Client: The site I want to bind on this HNH nuclease domain-containing protein from Cyanophyceae mixes greasy side chains with charges and polar backbone, across a loop and a helix. How does a minibinder cover the greasy parts without stranding the polar groups?

The target sequence is: MTIYISLPSRQFVSDRASGKCEYCLIHQDFSIYSHEVDHAVAIKHGGSSNTNNLVLSCLPCNRYKGSDLTSIDPINREITSLFNPRSYKWGDHFKIEGSYIVGLTDIGRTTIFLLKLNEPKRLMIRQALILQKIYP

My starting binder is: SYRFRRRVRQIRRVRADIRRRLREKGATPAEREALAYLERLAAGAIRARSLARATKAWRKLKVFQLAVLAR

Consultant: We can compare each candidate with the baseline, meaning the best design so far. Initially, the binder's second helix meets the target's loop at I32 and Y33, while its third runs from that loop to the target's helix at M124 and I125. All structures and outcomes here are computed predictions, unverified by measurement.

Client: R59, in the binder's third helix, rests against the target's F30. Does R59N hurt binding?

Consultant: No, it is predicted to help greatly, and R59N enters the baseline. Asparagine still rests on F30, so the contacts don't explain the gain. Perhaps a compact, neutral amide suits this spot better than a long, charged chain.

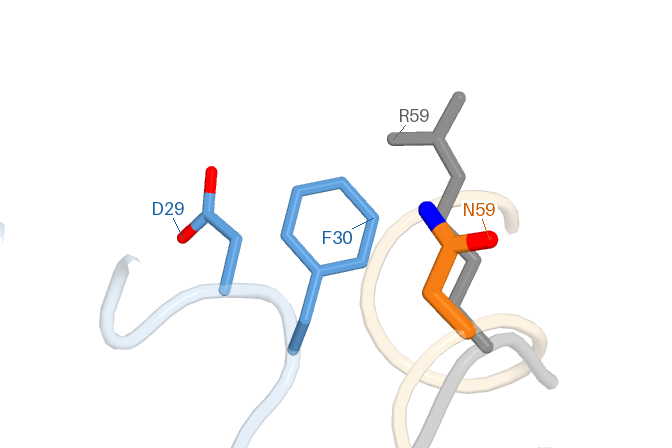
R59N beside target D29 and F30, with the old side chain gray, the new one orange and target residues blue. The close-ups each come from a single predicted structure, whose polar contacts are dashed; the text counts only contacts that most of the models share.

Client: Starting from that asparagine against the target's F30, categorise N59L: affinity-enhancing, affinity-reducing or affinity-neutral.

Consultant: Strongly affinity-reducing, by prediction. Leucine also lies against F30, and the binder's Y37 gains contact with the target's I32, so no lost contact accounts for it. A greasier neighbour for the ring is apparently not enough.

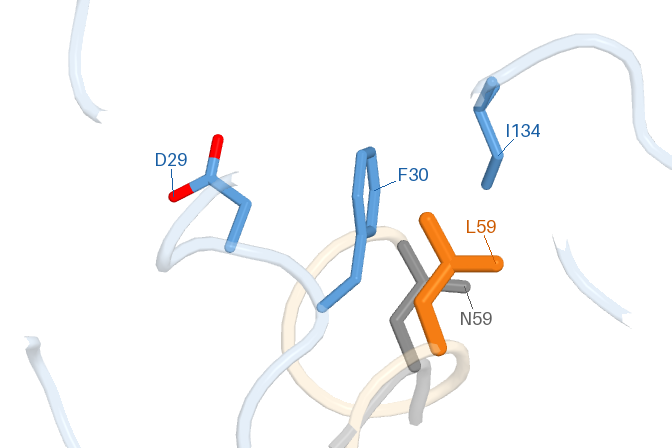
N59L with target D29, F30 and I134.

Client: K60, in the binder's third helix, hydrogen-bonds to the target's backbone at Q28, S31 and I32. I only have budget for improvements. Does K60L qualify?

Consultant: It doesn't; predicted binding falls sharply, and the binder has no reliable placement on the target. Lysine's ammonium group can donate hydrogen bonds to several backbone carbonyls at once. Leucine's side chain donates none, which probably removes an anchor.

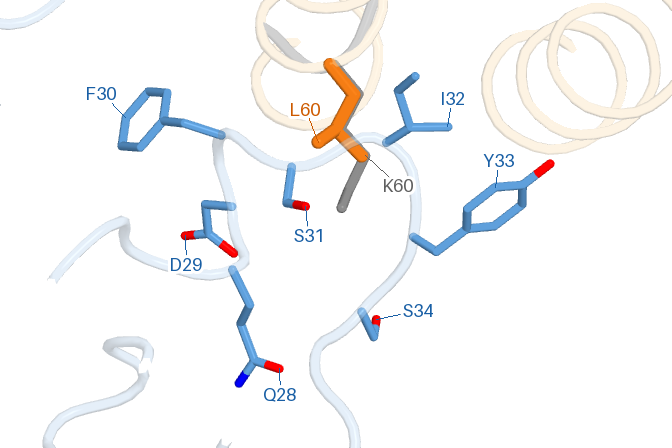
K60L laid onto the earlier pose, with the target loop from Q28 to S34.

Client: So if I introduce K60Y, replacing that backbone-bonded lysine with something that has a hydroxyl, does binding go down?

Consultant: Yes, it is expected to drop steeply, again without a trustworthy bound structure. A neutral hydroxyl on a rigid ring presumably cannot reproduce lysine's bonds to the loop.

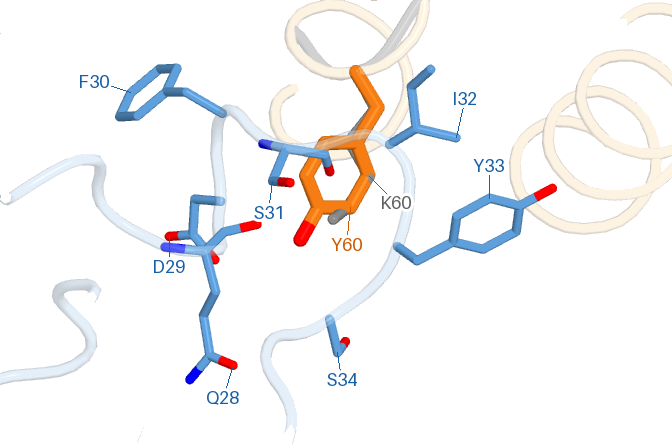
K60Y superimposed on the earlier pose, beside target residues Q28 to S34.

Client: Back at the binder's N59, which touches the target's F30, is binding impaired by N59S?

Consultant: Yes, badly impaired in the model. Serine keeps the F30 contact, leaving the cause unclear. Being small and polar seems insufficient, so asparagine's particular reach and shape may matter.

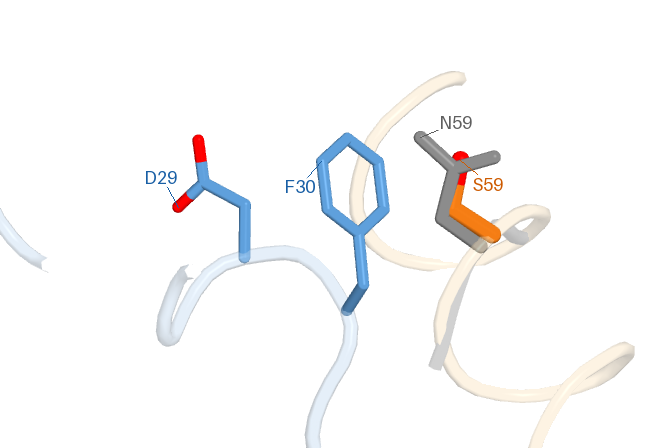
N59S next to target D29 and F30.

Client: Histidine has nitrogens to offer the target backbone that the binder's K60 holds. Tighter or looser binding after K60H?

Consultant: Much looser, the prediction says, with the arrangement too uncertain to read contacts from. Histidine is shorter and mostly uncharged at neutral pH, so it probably lacks both the reach and the charge.

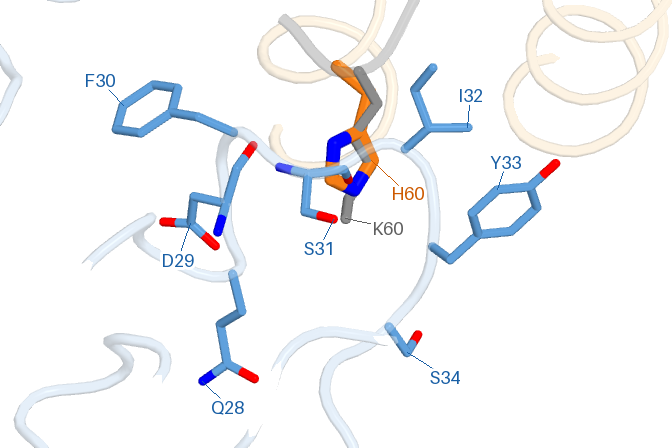
K60H with the target stretch from Q28 to S34.

Client: F64, in the binder's third helix, leans on the target's I32. Does F64R hurt binding?

Consultant: Yes, it hurts predicted binding severely, and no dependable complex emerges. I infer that putting a charge against isoleucine's hydrocarbon costs arginine its water and offers little in return.

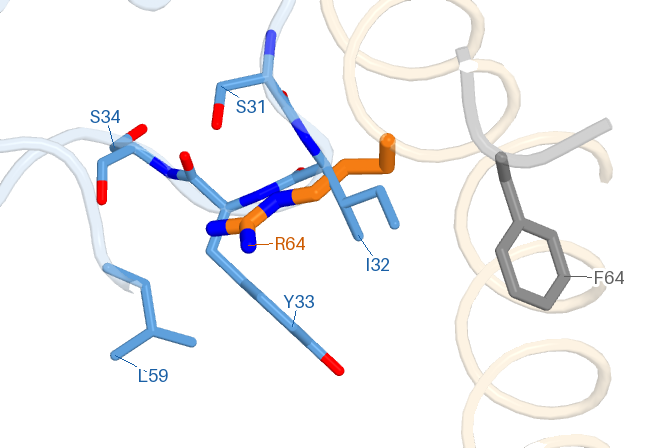
F64R laid onto the earlier pose, with target S31, I32, Y33, S34 and L59.

Client: On the same binder helix, K56 touches the target's D29 and forms a salt bridge with it. How would you categorise K56Y?

Consultant: Affinity-reducing, by a large computed margin. Tyrosine still touches D29 and adds a hydrogen bond to the target's S34, but the salt bridge is gone. The new bond likely cannot repay the lost charge attraction.

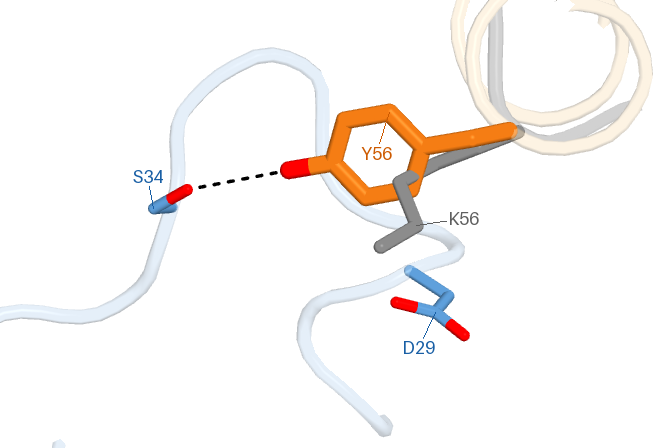
K56Y alongside target D29 and S34.

Client: L38, in the binder's second helix, sits against the target's I32. Does L38N earn a place in my budget?

Consultant: It doesn't; modelled binding goes far down. Asparagine only grazes I32. The binder's K56 also loses its salt bridge to target D29, and its K60 loses the bond to the I32 backbone. Leucine's nonpolar contact may therefore help seat the polar interactions too.

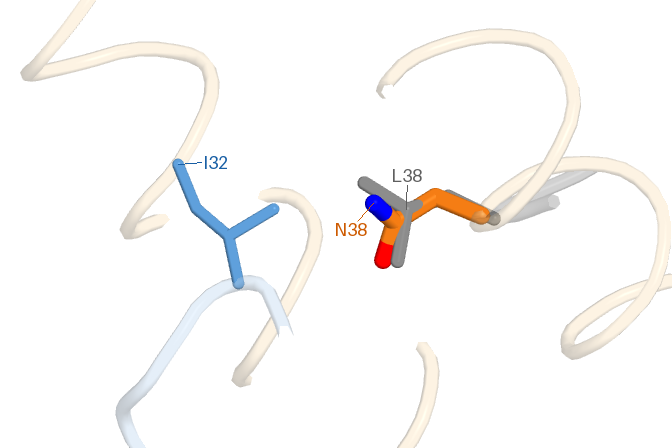
L38N with target I32.

Client: The binder's L66, in its third helix, lies against the target's M124 and I125. If I introduce L66R, does binding go down?

Consultant: Yes, predicted binding drops a long way. Arginine meets the target's A128 instead, while the binder's V63 loses target I125 and its A70 loses target K121. A charged chain seems a poor match for this greasy patch of helix.

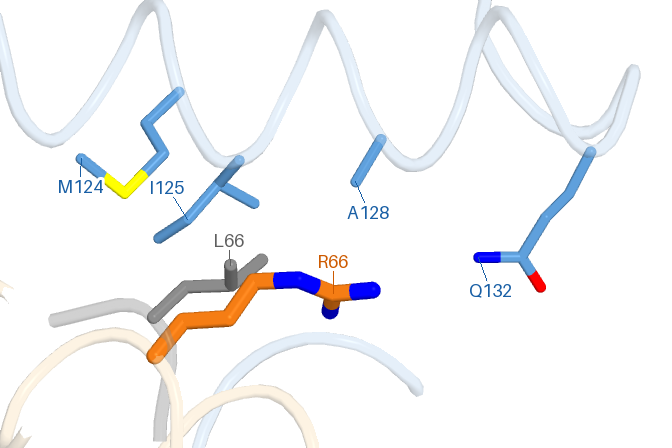
L66R with target M124, I125, A128 and Q132.

Client: Is binding impaired by K60F, which puts a plain ring where the binder's lysine bonds to the target's loop backbone?

Consultant: Yes, heavily impaired by prediction, with no convincing docked position. Phenylalanine has no side-chain donor, so its bulk probably does nothing for those carbonyls. The baseline still carries only R59N.

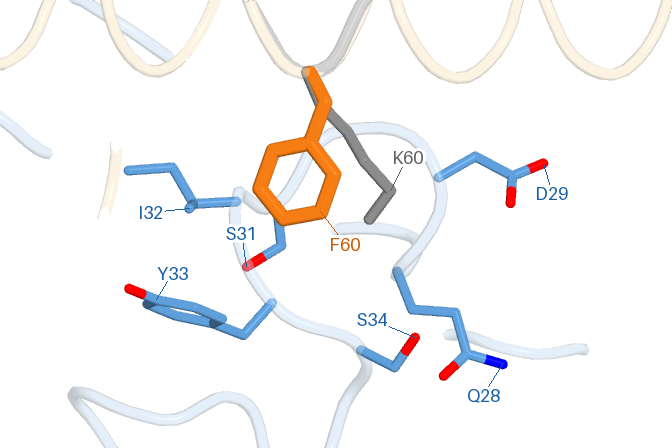
K60F overlaid on the earlier pose, with target Q28, D29 and S31 to S34.

Client: Return to the binder's F64, resting on the target's I32. Tighter or looser after F64L?

Consultant: Tighter in the model, so F64L joins the baseline. Leucine keeps the I32 contact, and the binder's K60 now nestles against I32 as well as bonding to its backbone. Unlike arginine, leucine keeps the position nonpolar, and its smaller size may let the loop settle closer.

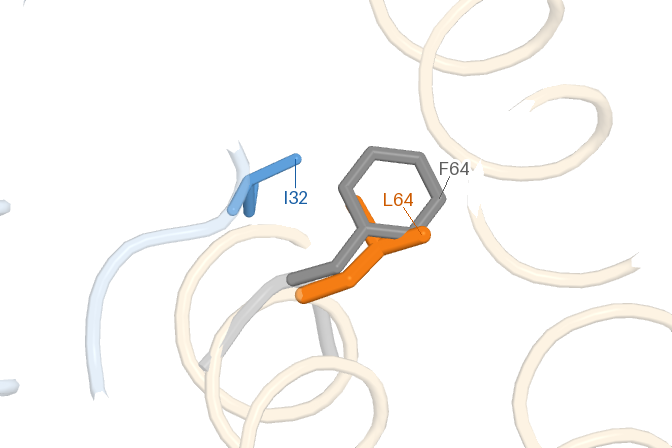
F64L beside target I32.

Client: With the binder's K60 now both touching target I32 and bonding to the loop backbone, does K60N hurt?

Consultant: Yes, it is predicted to hurt a great deal, and the binder's placement becomes uncertain. Asparagine can donate hydrogen bonds, but it is short and neutral. Together with the other replacements, this suggests that the loop needs lysine's combination of length and charged tip.

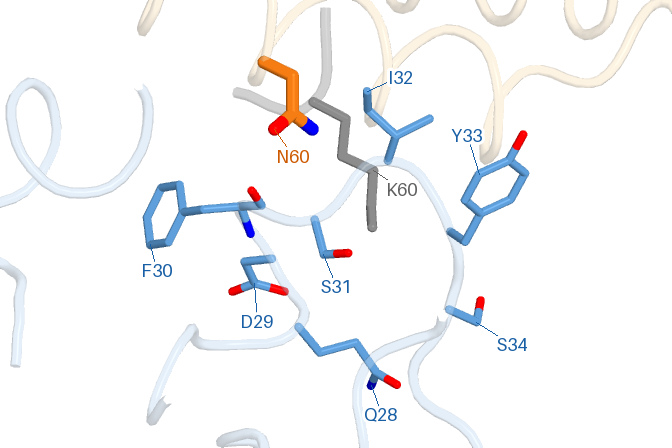
K60N with target loop residues Q28 through S34.

Client: Categorise K56E, which reverses the binder's charge in the salt bridge with the target's D29.

Consultant: Markedly affinity-reducing, as computed. Glutamate leaves D29 and merely brushes the target's S34, and the binder's L69 loses target M124. Repulsion between the carboxylates is the likely cause, which agrees with tyrosine in suggesting that positive charge matters here.

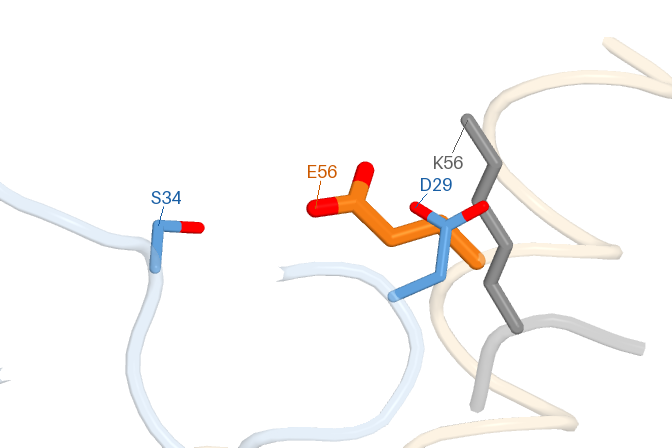
K56E with target D29 and S34.

Client: A34, in the binder's second helix, touches the target's I32. Does A34M qualify as an improvement worth paying for?

Consultant: It doesn't; predicted binding is about flat, so alanine stays. Methionine reaches target I32 and M124, and the binder shifts. Its A30, E31 and L66 gain contacts with the target's K121, M124 and Q132, respectively. Meanwhile its N59 loses target F30, its L64 loses target I32, and its K60 loses the I32 backbone bond. The gains and losses plausibly cancel.

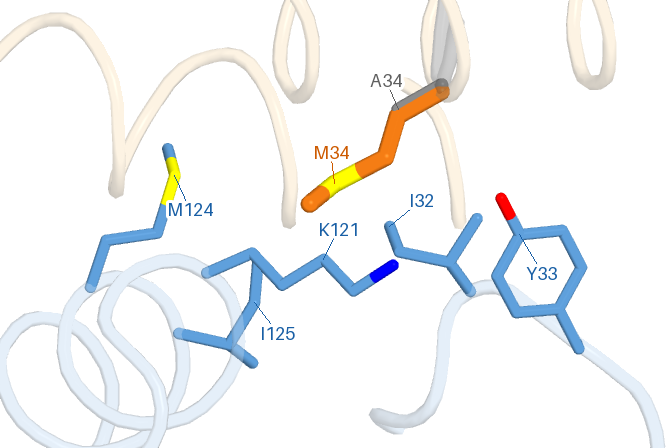
A34M with the old binder laid onto the new pose, showing target I32, Y33, K121, M124 and I125.

Client: So if I introduce N59I, where the binder's asparagine meets the target's F30, does binding go down?

Consultant: Yes, it drops in the prediction. Isoleucine touches F30, but the binder's V63 no longer does, and its L66 replaces its L69 against target M124. The branched chain may disturb neighbouring contacts. As with leucine, a hydrophobic residue fares worse than the amide.

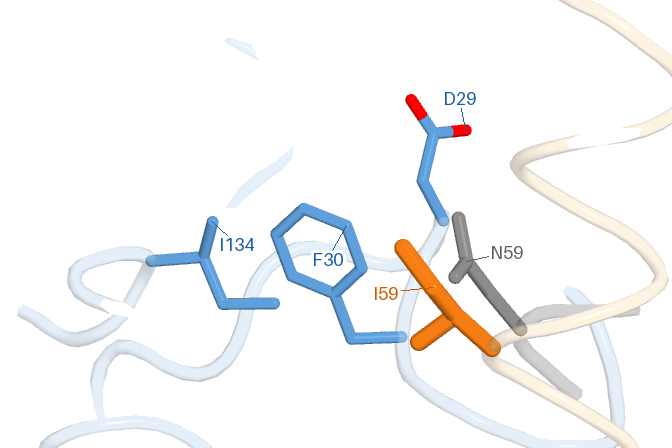
N59I with target D29, F30 and I134.

Client: A67, in the binder's third helix, contacts the target's K121. Is binding impaired by A67L?

Consultant: Not at all; it is predicted to be enhanced, and A67L joins the baseline. Leucine keeps K121 and also reaches the target's I125. The binder's K60 gains contact with target D29, though its L69 loses target M124. The larger side chain probably covers nonpolar surface that alanine leaves open.

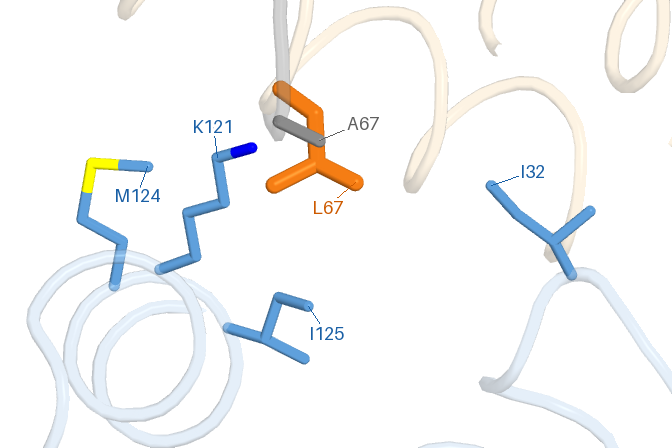
A67L with target I32, K121, M124 and I125.

Client: Y37, in the binder's second helix, lies across the target's I32 and Y33. Tighter or looser after Y37F?

Consultant: Neither, really, according to the model, so tyrosine stays. Phenylalanine keeps both contacts, suggesting that the ring does the work and the hydroxyl adds little.

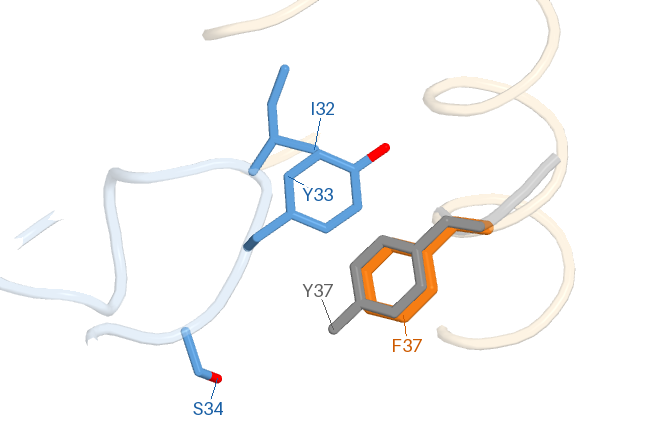
Y37F beside target I32, Y33 and S34.

Client: In this baseline, the binder's K56 rests against the target's D29. Does K56R hurt binding?

Consultant: No, expected binding is essentially unchanged, and lysine stays. Arginine touches D29 too. Unlike tyrosine and glutamate, it preserves the positive charge, which is probably why it is tolerated.

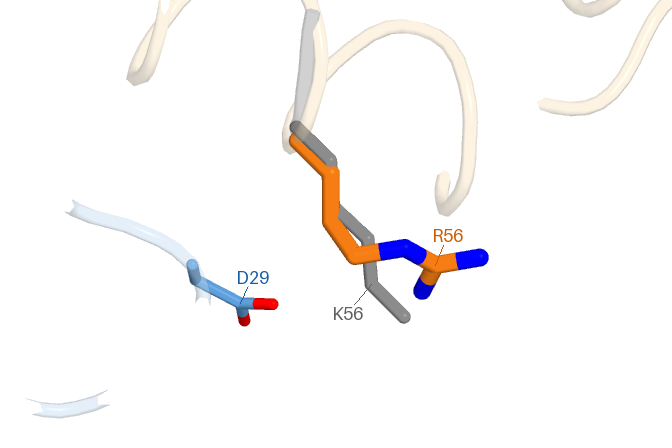
K56R next to target D29.

Client: Which candidate comes out best overall?

Consultant: The one carrying R59N, F64L and A67L. It is predicted to bind far better than the start, and its interface is modelled with confidence.

Its sequence is: SYRFRRRVRQIRRVRADIRRRLREKGATPAEREALAYLERLAAGAIRARSLARATKAWNKLKVLQLLVLAR

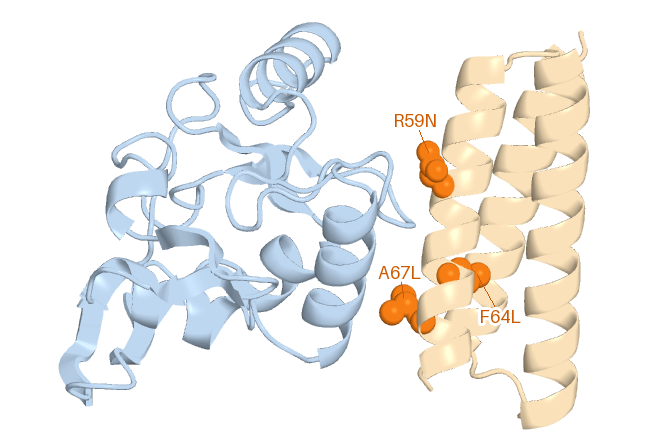
The whole final complex, with the target pale blue, the binder pale orange and side chains that differ from the start as orange spheres.

Client: What does this target want from a binder, then?

Consultant: Above all, the predictions favor lysine at binder position 60, bonding to the target's backbone at Q28, S31 and I32. Nearby, they favor lysine or arginine at 56, facing target D29, and asparagine at 59, against target F30, although the contacts leave that last preference unexplained.

Around the target's I32, they favor a nonpolar surround: leucine at binder position 38, leucine over phenylalanine at 64, and either tyrosine or phenylalanine at 37. Against the target's helix, they favor leucines at 66 and 67, both reaching target I125. The binder's V63 and A70 also touch that helix, but no candidate tests them.

The predictions argue against replacing the binder's K60, dropping the positive charge at 56, putting asparagine at 38 or arginine at 64 or 66, and using arginine, leucine, isoleucine or serine at 59. Extra bulk is favored where it extends contact while the loop's hydrogen bonds hold, as at 67, and brings no predicted gain where it shifts the binder, as at 34.